# Mutating a minibinder against an ABM domain-containing protein

The target is an ABM domain-containing protein from Actinomycetota.

Target sequence: MPVVVVATMTAKPESVDLVRDACTQAIEAVHGEPGCQLYALHEADRTFVFVEQWADADALQTHSTAPAIGTLFGTIGEHLDGAPDIKMLAPVVAGDPAKGQLRP

Starting binder sequence: MRSRRRVRRELRRIFRERGLSREERESVRLYYRGFRRAMRGLSPEEADRRFLRMLRGIPPEGFIIQLIDEFFKEIAEYKRR

Here is the predicted structure of the unmutated complex.
Amino acid sequence: MPVVVVATMTAKPESVDLVRDACTQAIEAVHGEPGCQLYALHEADRTFVFVEQWADADALQTHSTAPAIGTLFGTIGEHLDGAPDIKMLAPVVAGDPAKGQLRP
Amino acid sequence: MRSRRRVRRELRRIFRERGLSREERESVRLYYRGFRRAMRGLSPEEADRRFLRMLRGIPPEGFIIQLIDEFFKEIAEYKRR
């Protein structure tokens, strides 16, 4: 069963570029992880949002221990306003499947 | 230097007690480095004590996921004045 993750982070004003760079550097490695179906970064002002899809809970569990995510979170920890908001979600596929899910 | 040896010994003990995989151990080390940077206003001994206390308080199930949550919470609380 696929798992969708939405992770929202707010960078400190002085750290927006640093956080963007660190997030961007993580992407290539994460796309190579087993079961990664989507890992996409979005930005508005100081807010960064990863929208993700993993093949199953085991793939997401493995991702949590991957070097890329430890490097990312270890690097940006001091540069965020507060903690990330991480939501783990089940897809609810409705309507046109091409529009009603992130990845098949 | 003496603080680094003590914290390394305590980390190895936690790793064994919790049965952490090689990948999980590396994750903890990455979070430790980030924690020390975020807490550089504290003495090394105090920063290390806080990190170890945080690790020992995490329940065994979902250890790395909970570490992520606690890591950011500790940093946010420290930076709040």

All structures and binding effects described here are computed predictions, not measurements.

## L30G

L30G, in the binder's second helix, comes out far ahead of the starting design in the prediction. Leu30 rests against the target's Gly70, whereas Gly30 only grazes Gly70, Thr71 and Gly74. Nearby, the binder's Glu23 and Glu26 now reach target Pro67, and its Ser27 hydrogen-bonds to the backbone of target Ala66. Removing the side chain probably lets the helix settle closer. This variant becomes the parent sequence.

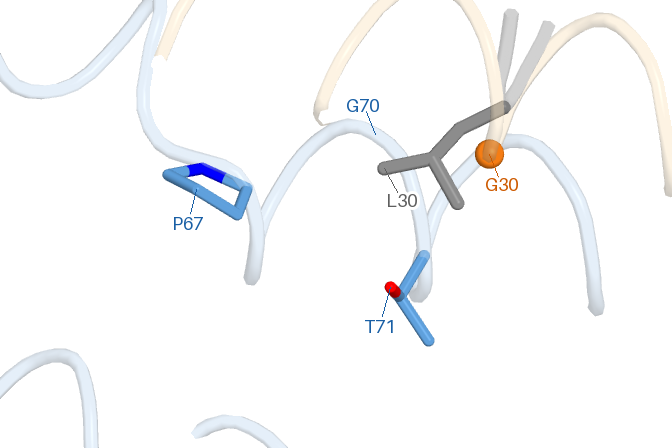
L30G with target Pro67, Gly70 and Thr71; the old side chain is gray, the new one orange and the target blue. Here and below, any dashes link polar atoms that lie close in one sampled model; the text counts only contacts that most of the models share.

## G30E + Y31H

G30E + Y31H is predicted to destabilize the complex greatly, and no reliable binding geometry emerges. Glutamate puts bulk and charge where the binder skims target Gly70, while histidine replaces the larger ring that covers target Gly70 and Phe73. Either mutation could be responsible. The parent sequence is kept.

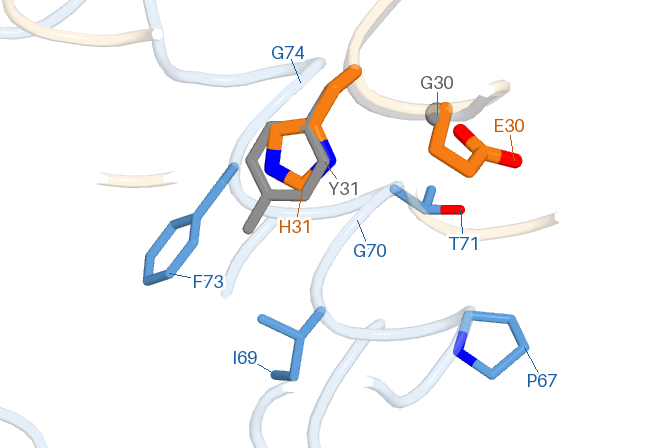
G30E + Y31H laid onto the parent's pose, with target residues including Gly70, Thr71, Phe73 and Gly74.

## E23I + E26Y

The variant E23I + E26Y falls far behind the parent sequence in the prediction and is dropped. Both binder glutamates lie against target Pro67. Hydrophobic side chains might seem natural partners for proline, but this variant cannot be placed with confidence, so the contacts reveal neither the cause nor the mutation at fault.

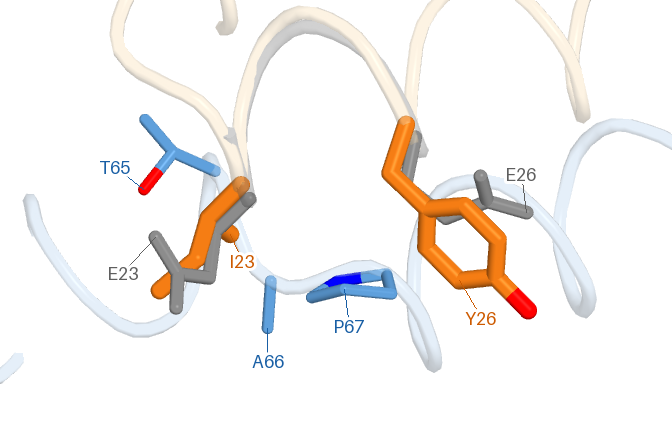
E23I + E26Y laid onto the parent's pose, with target Thr65, Ala66 and Pro67.

## E23D + K79L

Together, E23D + K79L are predicted to stabilize the complex. The shorter Asp23 still meets target Pro67. In the binder's fourth helix, Leu79 takes over the lysine's contact with target Glu78, which the binder's Ile75 now also reaches. Leucine may suit the nonpolar stem of that glutamate, and it removes a positive charge that lay near target Lys12 in the starting design. The mutations' contributions cannot be separated, and both enter the parent sequence.

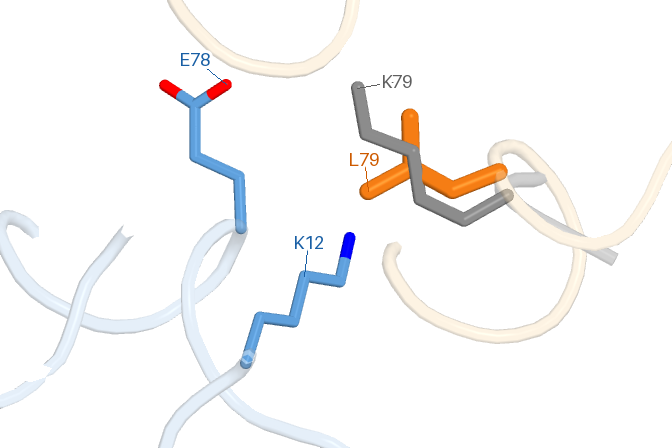
K79L with target Lys12 and Glu78.

## E24K

With E24K, the design comes out behind in the prediction. Glutamate and lysine at this second-helix position both lean on target Thr65, so the contacts do not explain the loss. One possibility is that the reversed charge sits poorly in an already arginine-rich binder. Glu24 stays.

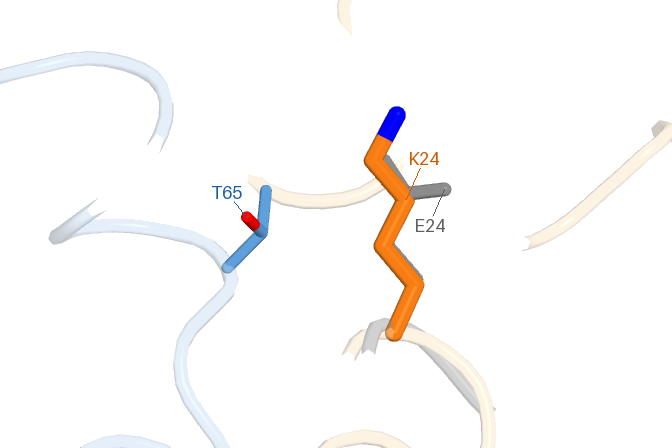
E24K with target Thr65.

## G34N

G34N is predicted to destabilize the complex severely, leaving the binder's placement uncertain. Gly34 lies one helical turn beyond Gly30 and just brushes target Gly74. Glycines facing each other allow helices to approach closely, and there is probably no room here for asparagine. The parent sequence keeps its glycine.

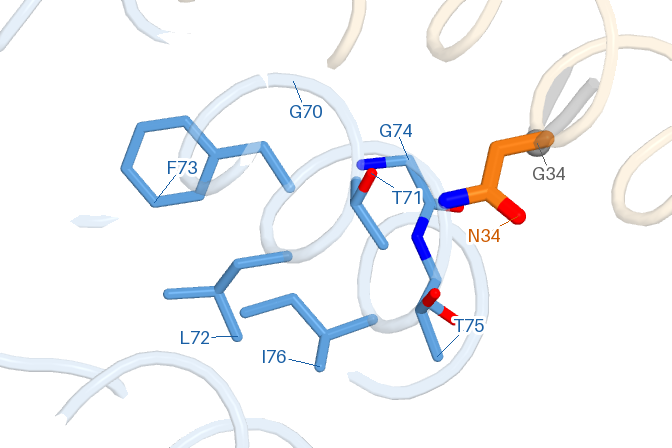
G34N laid onto the parent's pose, with target residues Gly70 through Ile76.

## R37K + F72W

The prediction puts R37K + F72W far behind, with no dependable pose. The binder's Arg37 has only slight contact with target Glu78, but its Phe72 nestles among target Phe73, Gly77, Leu80, Ala83 and Pro84. An oversized tryptophan in this largely nonpolar site is the likelier cause, although neither mutation is tested alone. Both are discarded.

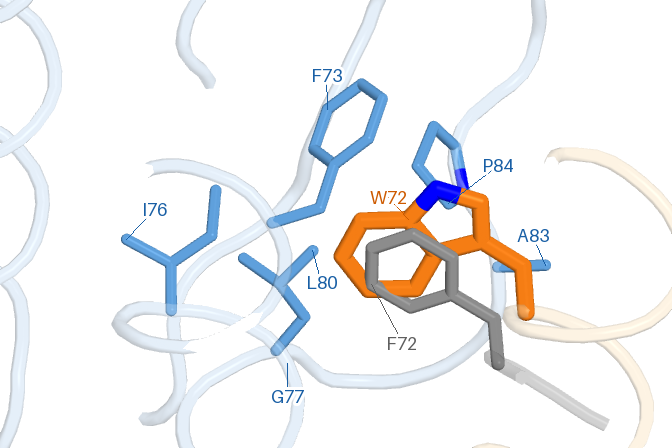
F72W with target Phe73, Ile76, Gly77, Leu80, Ala83 and Pro84.

## R40F

A large destabilization is predicted for R40F. Arg40, in the loop after the binder's second helix, forms a salt bridge with target Glu78, whereas phenylalanine finds no lasting partner. A new backbone hydrogen bond from binder Ala38 to Glu78 apparently cannot make up for the lost charge pair. Arg40 is retained.

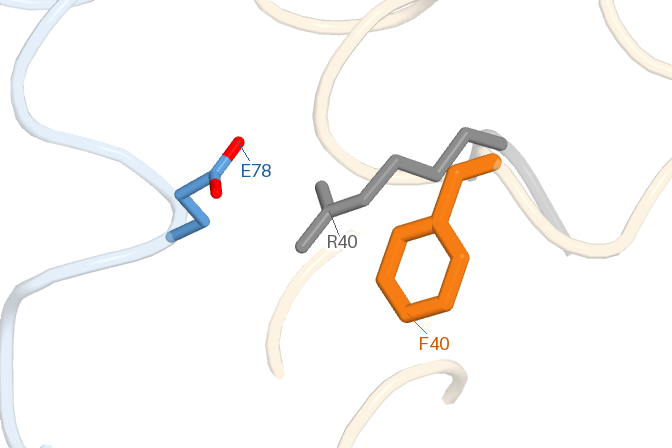
R40F with target Glu78.

## G30I

G30I comes out far behind the parent sequence in the prediction. Isoleucine presses on target Gly70, and the binder's Asp23, Glu24 and Glu26 lose their hold on target Thr65 and Pro67. The fourth helix gains contacts with target Ser64, Ile76 and Met88, to no net benefit. Like the original leucine, isoleucine seems to prop the second helix away from the target, so Gly30 remains.

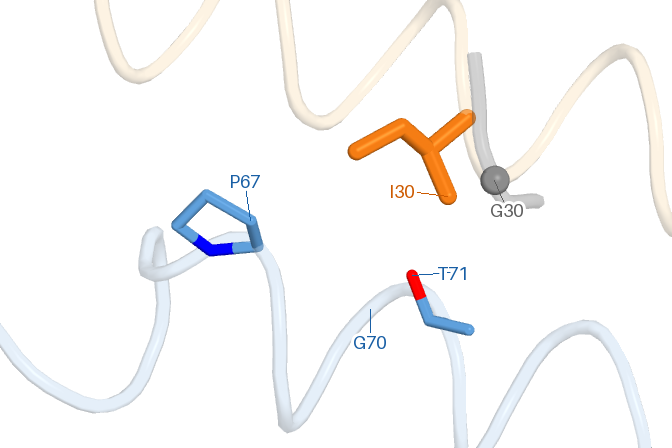
G30I with target Pro67, Gly70 and Thr71.

## I65F

I65F comes out about level in the prediction. Ile65, in the binder's fourth helix, scarcely reaches target Ser64. Phenylalanine lies against both Ser64 and target Met88, and binder Ile64 also gains contact with Ser64. This patch accepts a ring without rewarding the extra contact, and the parent sequence is unchanged.

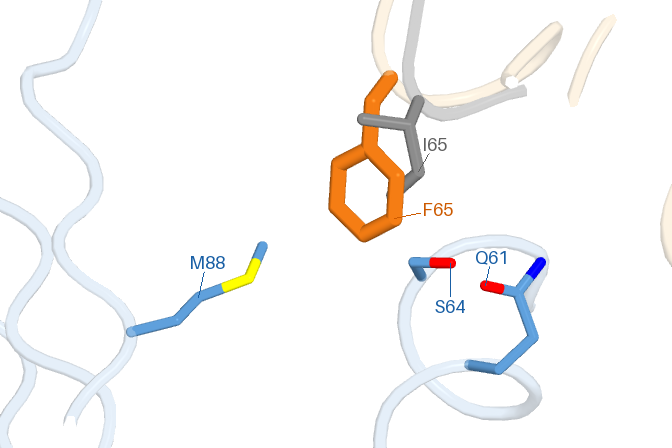
I65F with target Gln61, Ser64 and Met88.

## I64F

One residue earlier, I64F is predicted to stabilize the complex. Old and new side chains both rest on target Thr65, while a hydrogen bond that binder Ser27 makes to the backbone of target Gly70 in the parent sequence disappears. The contacts alone do not account for the gain, though the broader ring may cover the threonine better. Phe64 joins the parent sequence.

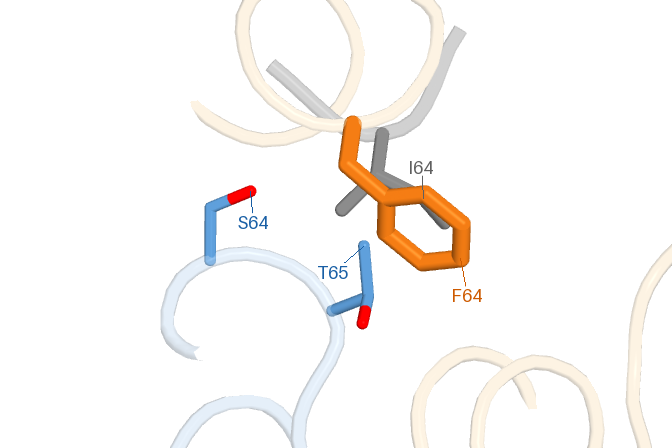
I64F with target Ser64 and Thr65.

## F71L

The F71L variant lands far behind in the prediction and has no well-defined pose. Phe71, in the binder's fourth helix, spreads over target Phe73, Gly74 and Gly77. The glycines leave the target's backbone exposed, a surface that a flat ring probably covers better than branched leucine. The mutation is dropped.

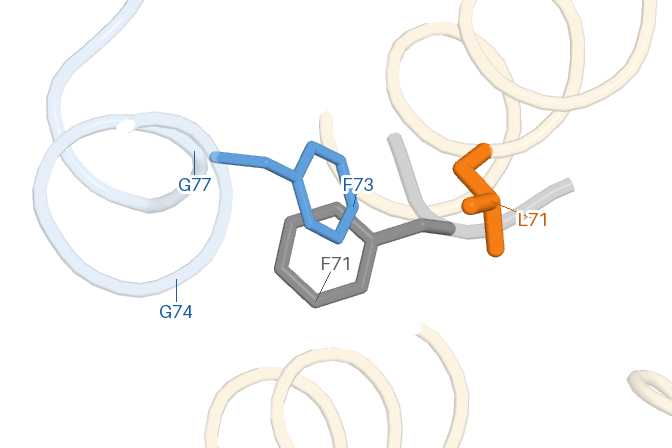
F71L with target Phe73, Gly74 and Gly77.

## F71M

F71M is predicted to destabilize the complex sharply, again leaving the pose in doubt. Methionine is hydrophobic and flexible, but offers no rigid face to target Phe73 and the neighboring glycines. Hydrophobicity alone appears insufficient here, and Phe71 stays.

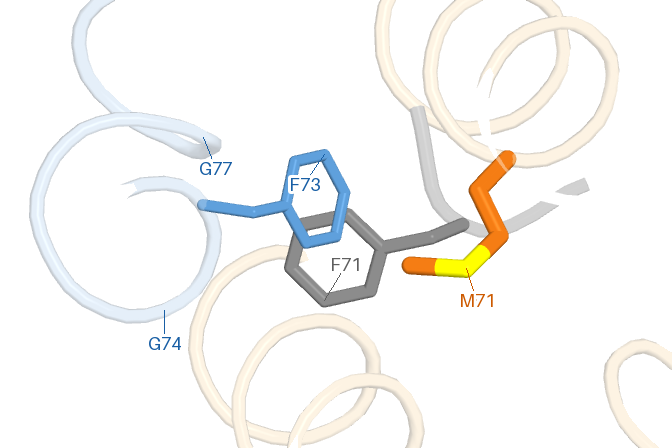
F71M with target Phe73, Gly74 and Gly77.

## F71Y

For F71Y, the predicted stability is essentially unchanged. Tyrosine lies against target Gly74 and hydrogen-bonds to its backbone, but no longer engages Phe73 or Gly77, and binder Ile75 also loses target Gly77. The polar gain may offset the lost packing. Taken with leucine and methionine, this suggests that position 71 needs an aromatic ring. The parent sequence keeps phenylalanine.

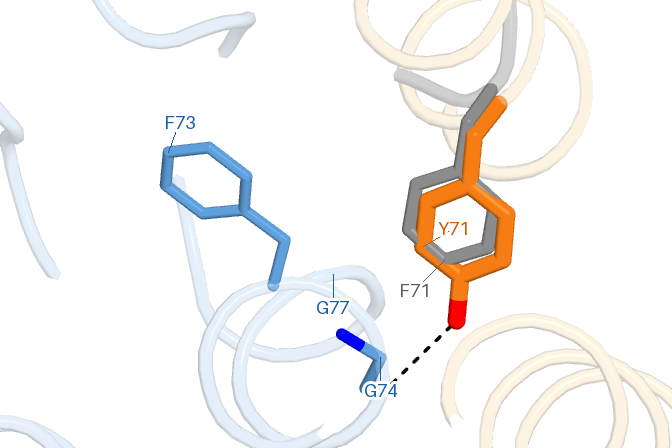
F71Y with target Phe73, Gly74 and Gly77.

## R37E

R37E comes out neither ahead nor behind in the prediction. The binder's Arg37 rests against target Glu78 without a salt bridge in the current parent sequence. Glutamate brings a like charge close to Glu78, while binder Ser27 regains its hydrogen bond to the backbone of target Gly70. Charge seems to matter little at position 37, which strengthens the suspicion that F72W caused the earlier loss. Arg37 remains.

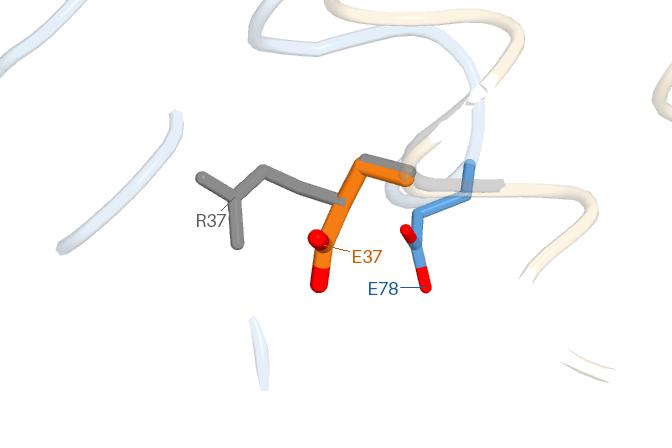
R37E with target Glu78.

## R33M

The prediction shows little change for R33M. Arg33, in the binder's second helix, only grazes target Thr71, and methionine makes no persistent contact with the target. The position appears peripheral, and the mutation is not carried forward.

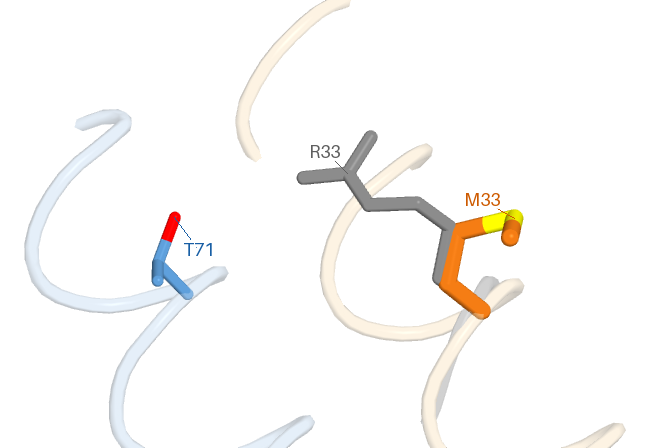
R33M with target Thr71.

## S27I

S27I is predicted to destabilize the complex greatly, and the model finds no convincing placement for it. The binder's Ser27 hydrogen-bonds to the backbone of target Ala66. Isoleucine cannot make that side-chain bond and probably crowds the closely approaching helices as well. Ser27 is kept.

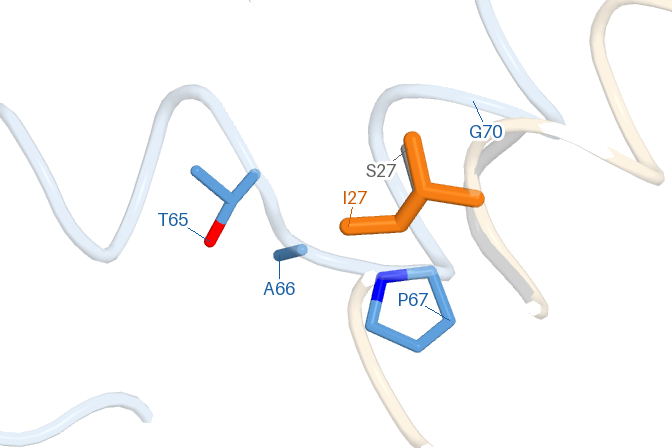
S27I laid onto the parent's pose, with target Thr65, Ala66, Pro67 and Gly70.

## The resulting design

The best design is the I64F variant, which carries E23D + L30G + I64F + K79L. It comes out far ahead of the starting design in the prediction, and its interface is modelled with confidence.

Final binder sequence: MRSRRRVRRELRRIFRERGLSRDERESVRGYYRGFRRAMRGLSPEEADRRFLRMLRGIPPEGFFIQLIDEFFKEIAEYLRR

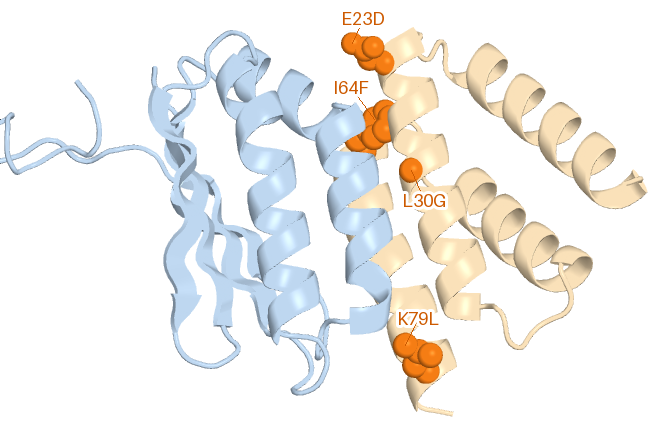
The final complex, with the target pale blue, the binder pale orange and the side chains that differ from the start as orange spheres.

## What the target wants from a binder

The predictions favor a binder whose second helix can lie close to the target's Gly70 and Gly74. That means glycine at binder positions 30 and 34, and a small hydrogen-bonding serine at 27 facing the target's backbone. Tyr31 covers target Gly70 and Phe73, while the acidic binder residues at 23, 24 and 26 meet target Thr65 and Pro67.

On the fourth helix, they favor phenylalanine at 64 against target Thr65, an aromatic ring at 71 near target Gly74, and the retained Phe72 between target Phe73, Leu80 and Pro84. Binder Ile68 adds to the cover over Phe73. Target Glu78 is best served by a salt bridge from binder Arg40, with Ile75 and Leu79 alongside. Binder positions 33, 37 and 65 tolerate the single mutations tried.

The predictions argue against bulk at 27, 30 or 34, leucine or methionine at 71, lysine at 24 and replacing Arg40 with phenylalanine. Histidine at 31, tryptophan at 72 and hydrophobic residues at 23 and 26 are also suspect, though each is seen only alongside another mutation.